# Mutating a helical minibinder against a DUF4878 domain-containing protein

A methionine on one of the target's helices lies at the center of the binding site, its flexible, nonpolar side chain flanked by charged and polar neighbors. The target is a DUF4878 domain-containing protein from Chitinophagaceae, and the binder is an 83-residue helical miniprotein. Nothing here rests on measurement; all structures and effects are predicted.

Target sequence: MKKLALLLVASLPLFWACNSNDETSAQQGENDIDAARMFIRSALDGKWKDARRLIVQDPVNVEDLETAERMADRRDALTQRNYREAQITIHDTRKVGDSVSIVTYSNTFKKQKDSVKVVRVGSQWLVDLKYSFPNTNAVQQ

Starting binder: DEADTQREMAQEARDLAEEIRRELAEEFGEGSDADLREELDEYESAIDSYDDPEDLIRLYFKLRHLKRRLREAARERDDDDDD

Computed backbone of the complex, before any changes:
């Protein structure tokens, strides 16, 4: 029973999948992971002004970020490019009450697992570097 | 120059570790804070095992955090003594 009615095969691309990306909801509603990811991406990209806006604004955190910037500036161009091209993997998020999350991540350049603490301050989630430092991990042996 | 950067970072890490060891001895004496001392020994022993400046940068920040923890612990002891 094979009817060859005029079948218009709609070769519709996956437009709906592309249109279902809702970055607004991810940025506003889930923000501990997003805050961590945005900070890590900014640090990997060498965008230290952007990273500065994503940390808790106490003097210790600011000093740690400035030190990280100085050390990143000493990297050669190939190393800087490798970090910019690296992709971030989020492995785990451990929540401590309603206002603290420890996000475990890695990147495809160095592959080491690291963690970053994010804390809720009002309606924002911000990185607290006093617990951990982006790409500063356990010593590899 | 990459080798120069590695040597400079290793020396910065050694200098910081030596500073932390002096402060640890001054604030806590010998044998009174084994956890901090063990952690410092681990970091110090790792400095010469790295040949990648990125690993030395990571180690340097571990030393900065250790120093901060030492100073916080000493400050807490001073507050207890005052009360």
């Amino acid at each position: 029973m094979k009817k060859l009615a005029l079948l218009l095969v709609a070769s519709l691309p996956l437009f709906w999948a592309c249109n279902s990306n809702d970055e607004t909801s991810a940025q506003q509603g889930e923000n501990d992971i997003d805050a961590a990811r945005m900070f890590i991406r900014s640090a990997l990209d060498g965008k230290w002004k952007d990273a500065r806006r994503l940390i808790v604004q106490d003097p210790v955190n600011v000093e740690d970020l400035e030190t990280a910037e100085r050390m990143a500036d000493r990297r050669d161009a190939l190393t800087q490019r490798n970090y910019r091209e690296a992709q971030i993997t989020i492995h785990d998020t451990r929540k401590v009450g309603d206002s603290v999350s420890i996000v475990t991540y890695s990147n495809t350049f160095k592959k080491q697992k690291d963690s970053v603490k994010v804390v809720r301050v009002g309606s924002q989630w911000l990185v607290d570097l006093k617990y951990s430092f982006p790409n500063t991990n356990a010593v590899q042996q | 120059d990459e080798a120069d950067t590695q040597r400079e970072m290793a020396q910065e890490a050694r200098d910081l570790a030596e500073e932390i060891r002096r402060e640890l001895a001054e604030e806590f004496g010998e044998g009174s804070d084994a956890d901090l001392r063990e952690e410092l020994d681990e970091y110090e022993s790792a400095i010469d095992s790295y040949d990648d400046p990125e690993d030395l940068i990571r180690l340097y920040f571990k030393l900065r955090h250790l120093k901060r923890r030492l100073r916080e612990a000493a400050r807490e002891r001073d507050d207890d003594d005052d009360d």

The methionine, target M71, is met by M9 from the binder's first helix and by I57 and Y60 from its third. Binder F61 rests nearby on target T67 and A68. Charge pairs surround this patch: binder E8 and E12 with target R74, binder D52 with target K110, binder E54 with target R75, and binder R64 and R68 with target D64. Each step mutates the current lead, initially the starting binder, and is compared with it.

## Step 1: R to I at position 58, R to V at position 68

The binder carrying R to I at position 58 and R to V at position 68 is predicted to underperform the current lead. Both sites lie on the third helix. Binder R58 lies against target Q112 and hydrogen bonds to it, whereas I58 only grazes target D114. Binder V68 reaches target Y131 but gives up the arginine's contact with target V60 and its salt bridge to target D64. The binder shifts, and its H65 trades target S132 for L129 and D64. Lost polar bonds may explain the decline, though the two mutations cannot be separated.

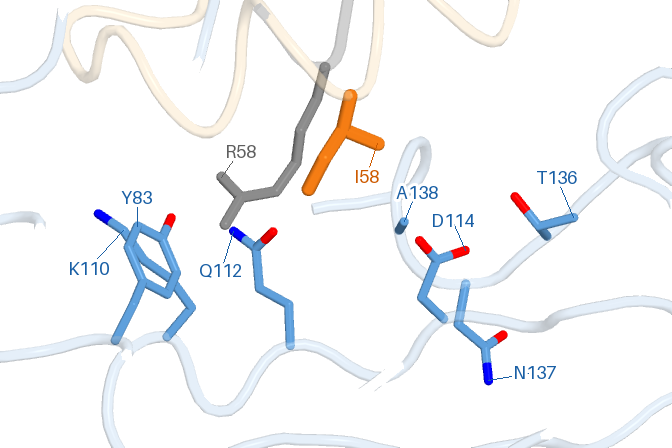
R to I at binder position 58 near target Q112 and D114, with the old side chain in gray, the new one in orange and target residues in blue. Here and below, any dashes link polar atoms that lie close in one sampled model; only those that persist from model to model count as bonds in the text.

## Step 2: T to V at position 5, H to G at position 65, D to G at position 82

In the variant with T to V at position 5, H to G at position 65 and D to G at position 82, the predicted hold on the target is weaker. No reliable binding arrangement emerges. Of the replaced residues, only binder H65 has a steady partner, target S132. Glycine removes that side chain and tends to destabilize helices, a plausible but unisolated cause.

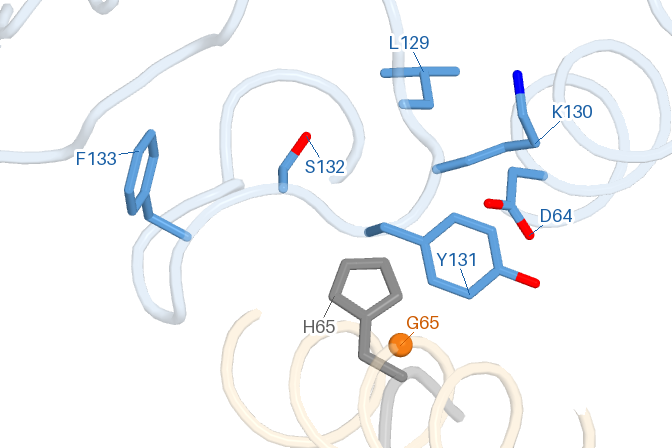
H to G at binder position 65, with target D64 and the L129 to F133 stretch.

## Step 3: F to M at position 61

Changing F to M at position 61 loosens the modelled hold. Binder F61 covers target T67 and A68, while M61 touches T67 and D64 and leaves A68. As the binder resettles, its R58 meets target D114 and its E54 stops packing against target K110. A flat, rigid ring probably covers these small target side chains better than a flexible chain does.

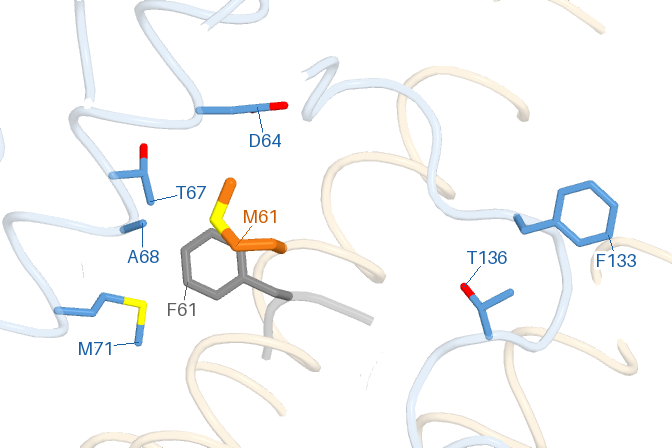
F to M at binder position 61, beside target D64, T67, A68 and M71.

## Step 4: M to Y at position 9, Y to K at position 60, K to N at position 62

Predicted affinity goes down for the variant with M to Y at position 9, Y to K at position 60 and K to N at position 62. The binding position moves, but binder Y9 keeps the methionine's partners, target M71 and R74. Binder K60 scarcely reaches M71, and N62 loses the lysine's faint contact with target T136 and N137. Replacing a ring with a charged chain beside M71 may cost nonpolar cover, although all three mutations could contribute.

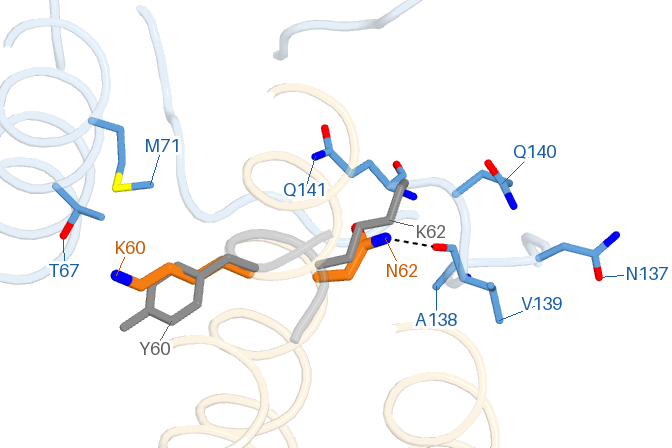
K to N at binder position 62 and Y to K at position 60, with target T67, M71 and N137 to Q141.

## Step 5: R to F at position 58

Under R to F at position 58, computed affinity falls sharply. The variant has no dependable placement on the target. A phenyl ring cannot reproduce the hydrogen bond from binder R58 to target Q112, which suggests that this polar region suits a long hydrogen bond donor. That reading also fits the isoleucine in step 1.

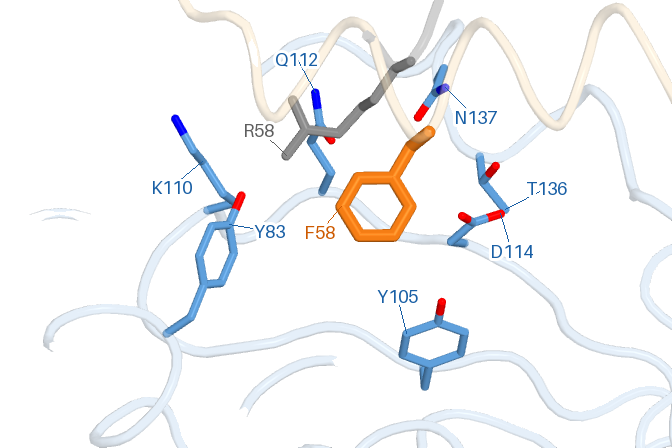
R to F at binder position 58, near target K110, Q112 and D114.

## Step 6: D to I at position 55, F to Y at position 61, R to M at position 68

With D to I at position 55, F to Y at position 61 and R to M at position 68, the modelled complex weakens greatly. Its geometry is too uncertain to assign contacts. Binder D55 has no steady partner to lose, but Y61 adds a hydroxyl to the ring that covers target T67 and A68, and M68 cannot form a salt bridge with target D64. Either of those changes could be costly.

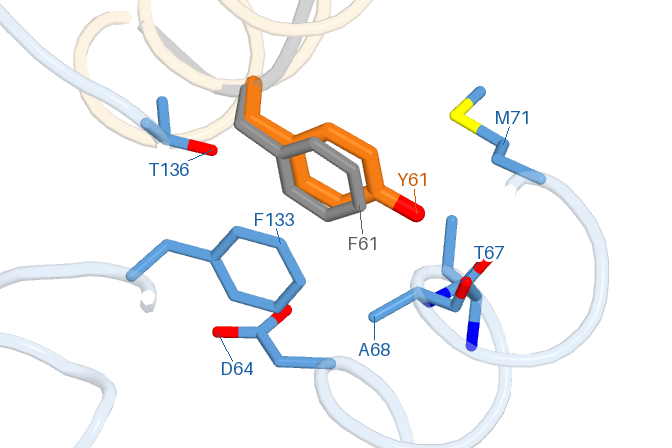
F to Y at binder position 61, overlaid on the earlier design's pose, with target D64, T67, A68 and M71.

## Step 7: Y to W at position 60, F to M at position 61

The binder carrying Y to W at position 60 and F to M at position 61 is predicted to bind far less well than the current lead. It finds no convincing fit. The original neighboring rings together cover target M71, T67 and A68. M61 is already unfavorable alone, and enlarging its neighbor may disturb the patch further.

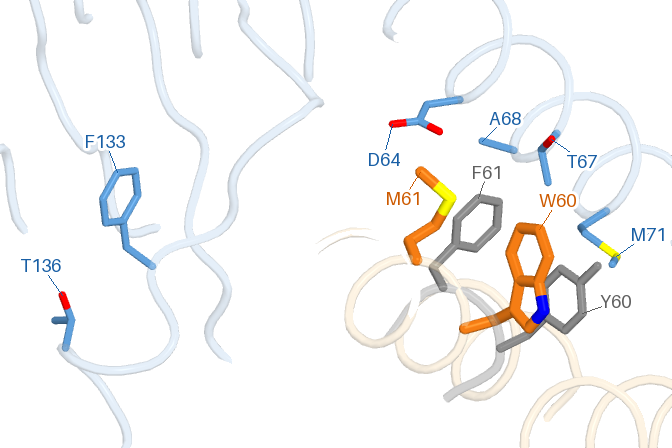
F to M at binder position 61 and Y to W at position 60, facing target T67, A68 and M71.

## Step 8: M to K at position 9, E to D at position 54, K to A at position 62

In the variant with M to K at position 9, E to D at position 54 and K to A at position 62, the expected hold is much weaker. Where it sits is unresolved. Binder K9 puts a positive charge where methionine meets target M71 and the positive R74. Binder D54 shortens the acid that bonds to target R75 and Y83, while A62 removes only marginal contacts. Charge repulsion and reduced reach are both possible causes.

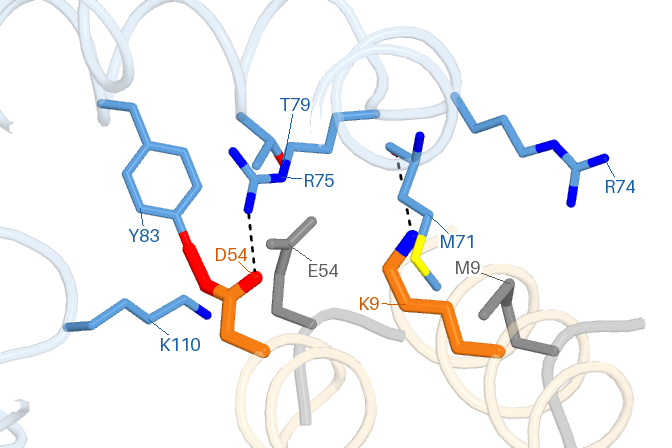
E to D at binder position 54 and M to K at position 9, with target M71, R74, R75, Y83 and K110.

## Step 9: Y to W at position 60

Changing Y to W at position 60 alone leaves the predicted hold looser. Binder W60 retains the tyrosine's contact with target M71 and extends to T67. The binder moves, gaining a salt bridge from its K62 to target D114 and a hydrogen bond from its E72 to target Y131. These added contacts do not explain the decline.

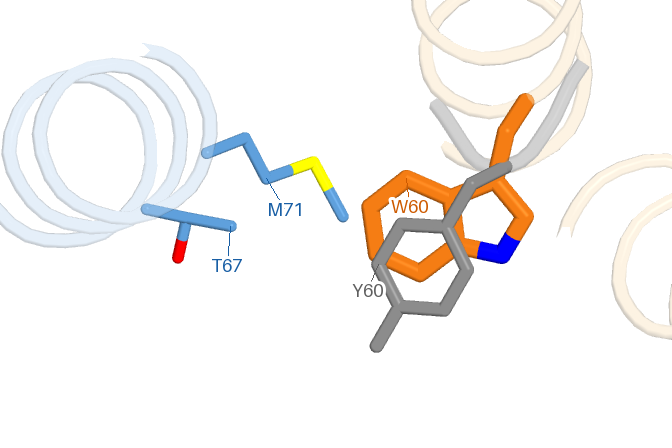
Y to W at binder position 60, beside target T67 and M71.

## Step 10: M to I at position 9, E to H at position 12

Predicted affinity drops steeply for the variant with M to I at position 9 and E to H at position 12. No trustworthy complex results. Binder H12 gives up the glutamate's negative charge, which pairs with target R74. Isoleucine branches next to the backbone and may reach target M71 and R74 less easily than methionine does. Their separate effects are unknown.

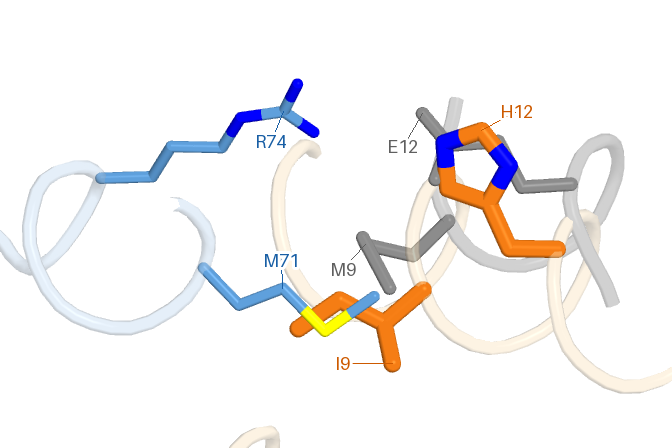
M to I at binder position 9 and E to H at position 12, opposite target M71 and R74.

## Step 11: D to E at position 55

Under D to E at position 55, computed affinity holds about steady. The binder shifts, but neither acid makes lasting contact with the target from this third-helix position, consistent with a neutral exchange. The starting binder remains the current lead.

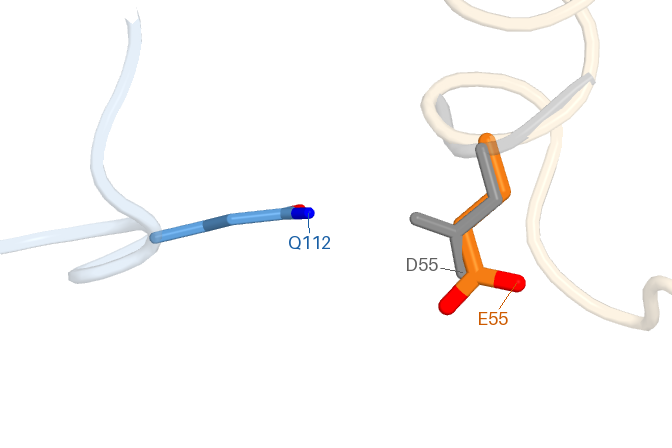
D to E at binder position 55, with target Q112.

## Step 12: Y to F at position 43, R to H at position 68

With Y to F at position 43 and R to H at position 68, the modelled complex strengthens. Position 43, on the second helix, has no steady target contact in either form. Binder H68 replaces the salt bridge to target D64 with a hydrogen bond and lies against target K130. The binder repositions, and its R58 gains a hydrogen bond to the backbone of target K113.

A largely neutral histidine may suit a spot between an acid and a lysine better than arginine does, though an indirect effect of F43 remains possible. Both mutations carry forward into the new lead.

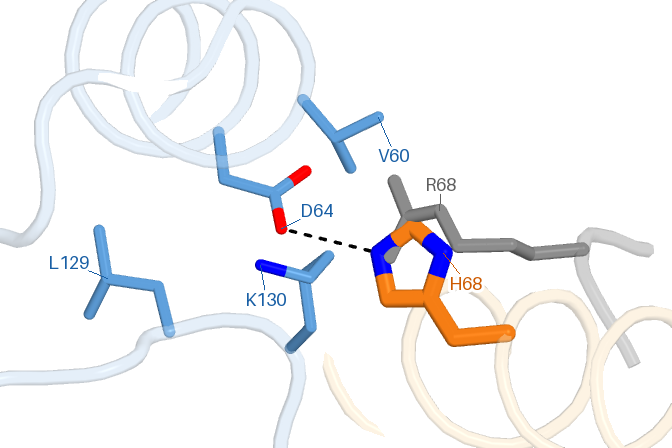
R to H at binder position 68, among target V60, D64, L129 and K130.

## Step 13: M to L at position 9

The binder carrying M to L at position 9 is predicted to outperform the current lead. In that lead, binder M9 touches only target M71, whereas L9 meets both M71 and R74 as the binder shifts. Leucine favors helices and is less flexible than methionine, so it may present a better-ordered nonpolar surface. Unlike the isoleucine in step 10, it branches away from the backbone. L9 joins the lead.

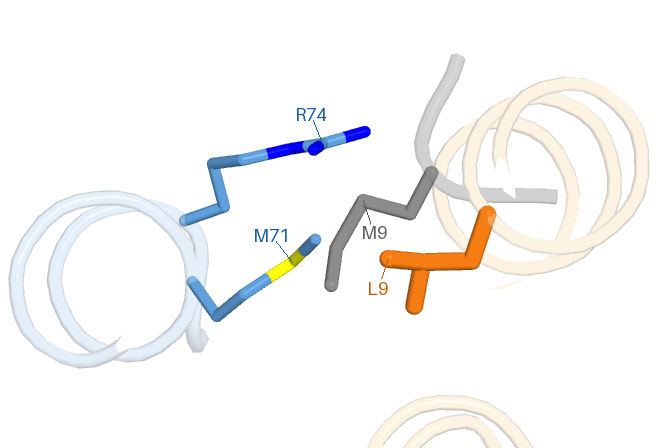
M to L at binder position 9, next to target M71 and R74.

## Step 14: Y to L at position 50, R to L at position 64, H to Q at position 65

In the variant with Y to L at position 50, R to L at position 64 and H to Q at position 65, the predicted hold is stronger. The binder again repositions. Its H65 rests on target Y131 in the current lead, while Q65 lies against Y131 and S132 and hydrogen bonds to S132 and the L129 backbone. Binder L64 gives up the salt bridge to target D64 and only brushes D64 and T67. Loop position 50 has no steady partner before or after.

The glutamine amide, which both donates and accepts hydrogen bonds, plausibly suits this target loop, but its contribution is not isolated. All three mutations enter the lead.

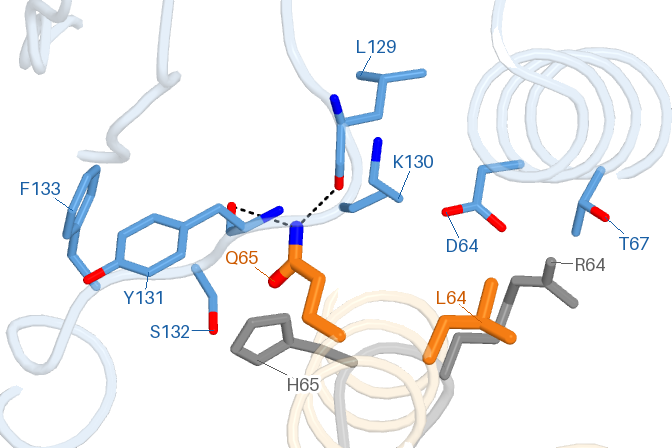
H to Q at binder position 65 and R to L at position 64, with target D64, T67 and L129 to F133.

## Step 15: E to L at position 54, H to R at position 68

Changing E to L at position 54 and H to R at position 68 makes the computed hold far looser. The variant cannot be placed with confidence. Binder E54 nestles among target R75, T79, Y83 and K110, forming a salt bridge to R75 and a hydrogen bond to Y83, and leucine can make neither bond. Binder R68 also removes the histidine that meets target V60, D64 and K130. Since earlier designs tolerate R68, losing the acid is the likelier main cause.

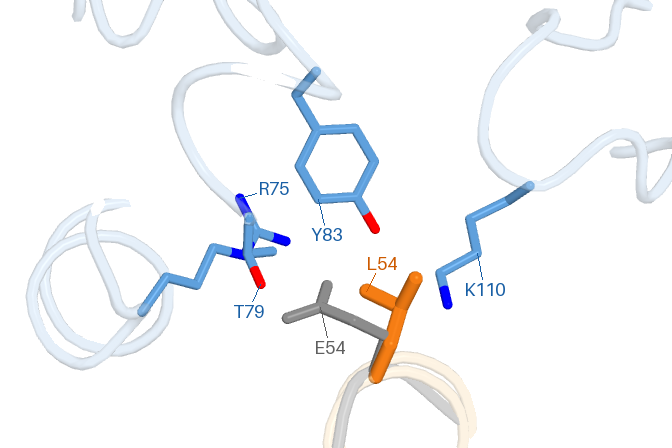
E to L at binder position 54, overlaid on the earlier design's pose, with target R75, T79, Y83 and K110.

## Step 16: E to P at position 30, E to D at position 54, Q to H at position 65

Predicted affinity falls a long way for the variant with E to P at position 30, E to D at position 54 and Q to H at position 65. Binder D54 keeps the bonds to target R75 and Y83 and adds a salt bridge to K110, but no longer packs against R75 or T79. Binder H65 touches target S132 without the glutamine's hydrogen bonds. Elsewhere, binder F61 reaches target M71, and binder R58 loses its bond to the target K113 backbone.

Loop position 30 makes no steady target contact, though proline could constrain the binder's fold. The lost contacts may contribute, but no single mutation can be blamed.

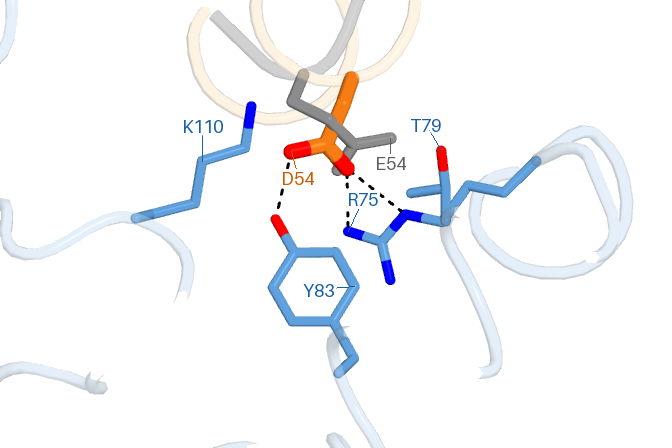
E to D at binder position 54, among target R75, T79, Y83 and K110.

## The final design

The best design overall comes from step 14 and combines L9, F43, L50, L64, Q65 and H68. It is predicted to bind far better than the starting binder, with a confidently modelled interface.

Final binder: DEADTQRELAQEARDLAEEIRRELAEEFGEGSDADLREELDEFESAIDSLDDPEDLIRLYFKLLQLKHRLREAARERDDDDDD

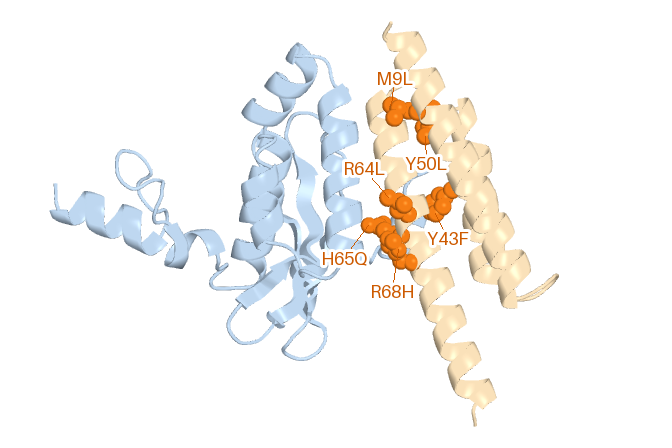
The whole final complex, with the target in pale blue, the binder in pale orange and the side chains that differ from the start as orange spheres.

## What the target wants from a binder

The predictions favor close nonpolar cover over target M71, T67 and A68, supplied by binder L9, I57, Y60 and F61. Leucine is preferred to methionine at position 9, while tryptophan at 60 and methionine at 61 each weaken predicted binding.

Around this patch, they favor acids opposite the target's basic residues: binder E8 and E12 at target R74, binder D52 at target K110, and binder E54 at target R75 and Y83. Binder R58 supplies a long, positive donor that reaches target Q112, the K113 backbone and D114. Toward the target's L129 to S132 loop and D64, the favored residues are the hydrogen-bonding binder Q65 and H68, although each arrives alongside other mutations.

The predictions argue against a nonpolar residue at position 58. With less certainty, because the mutations come in groups, they also disfavor nonpolar residues at 54 or 68, a shorter acid at 54, lysine at 9 or 60, loss of the acid at 12 and glycine at 65.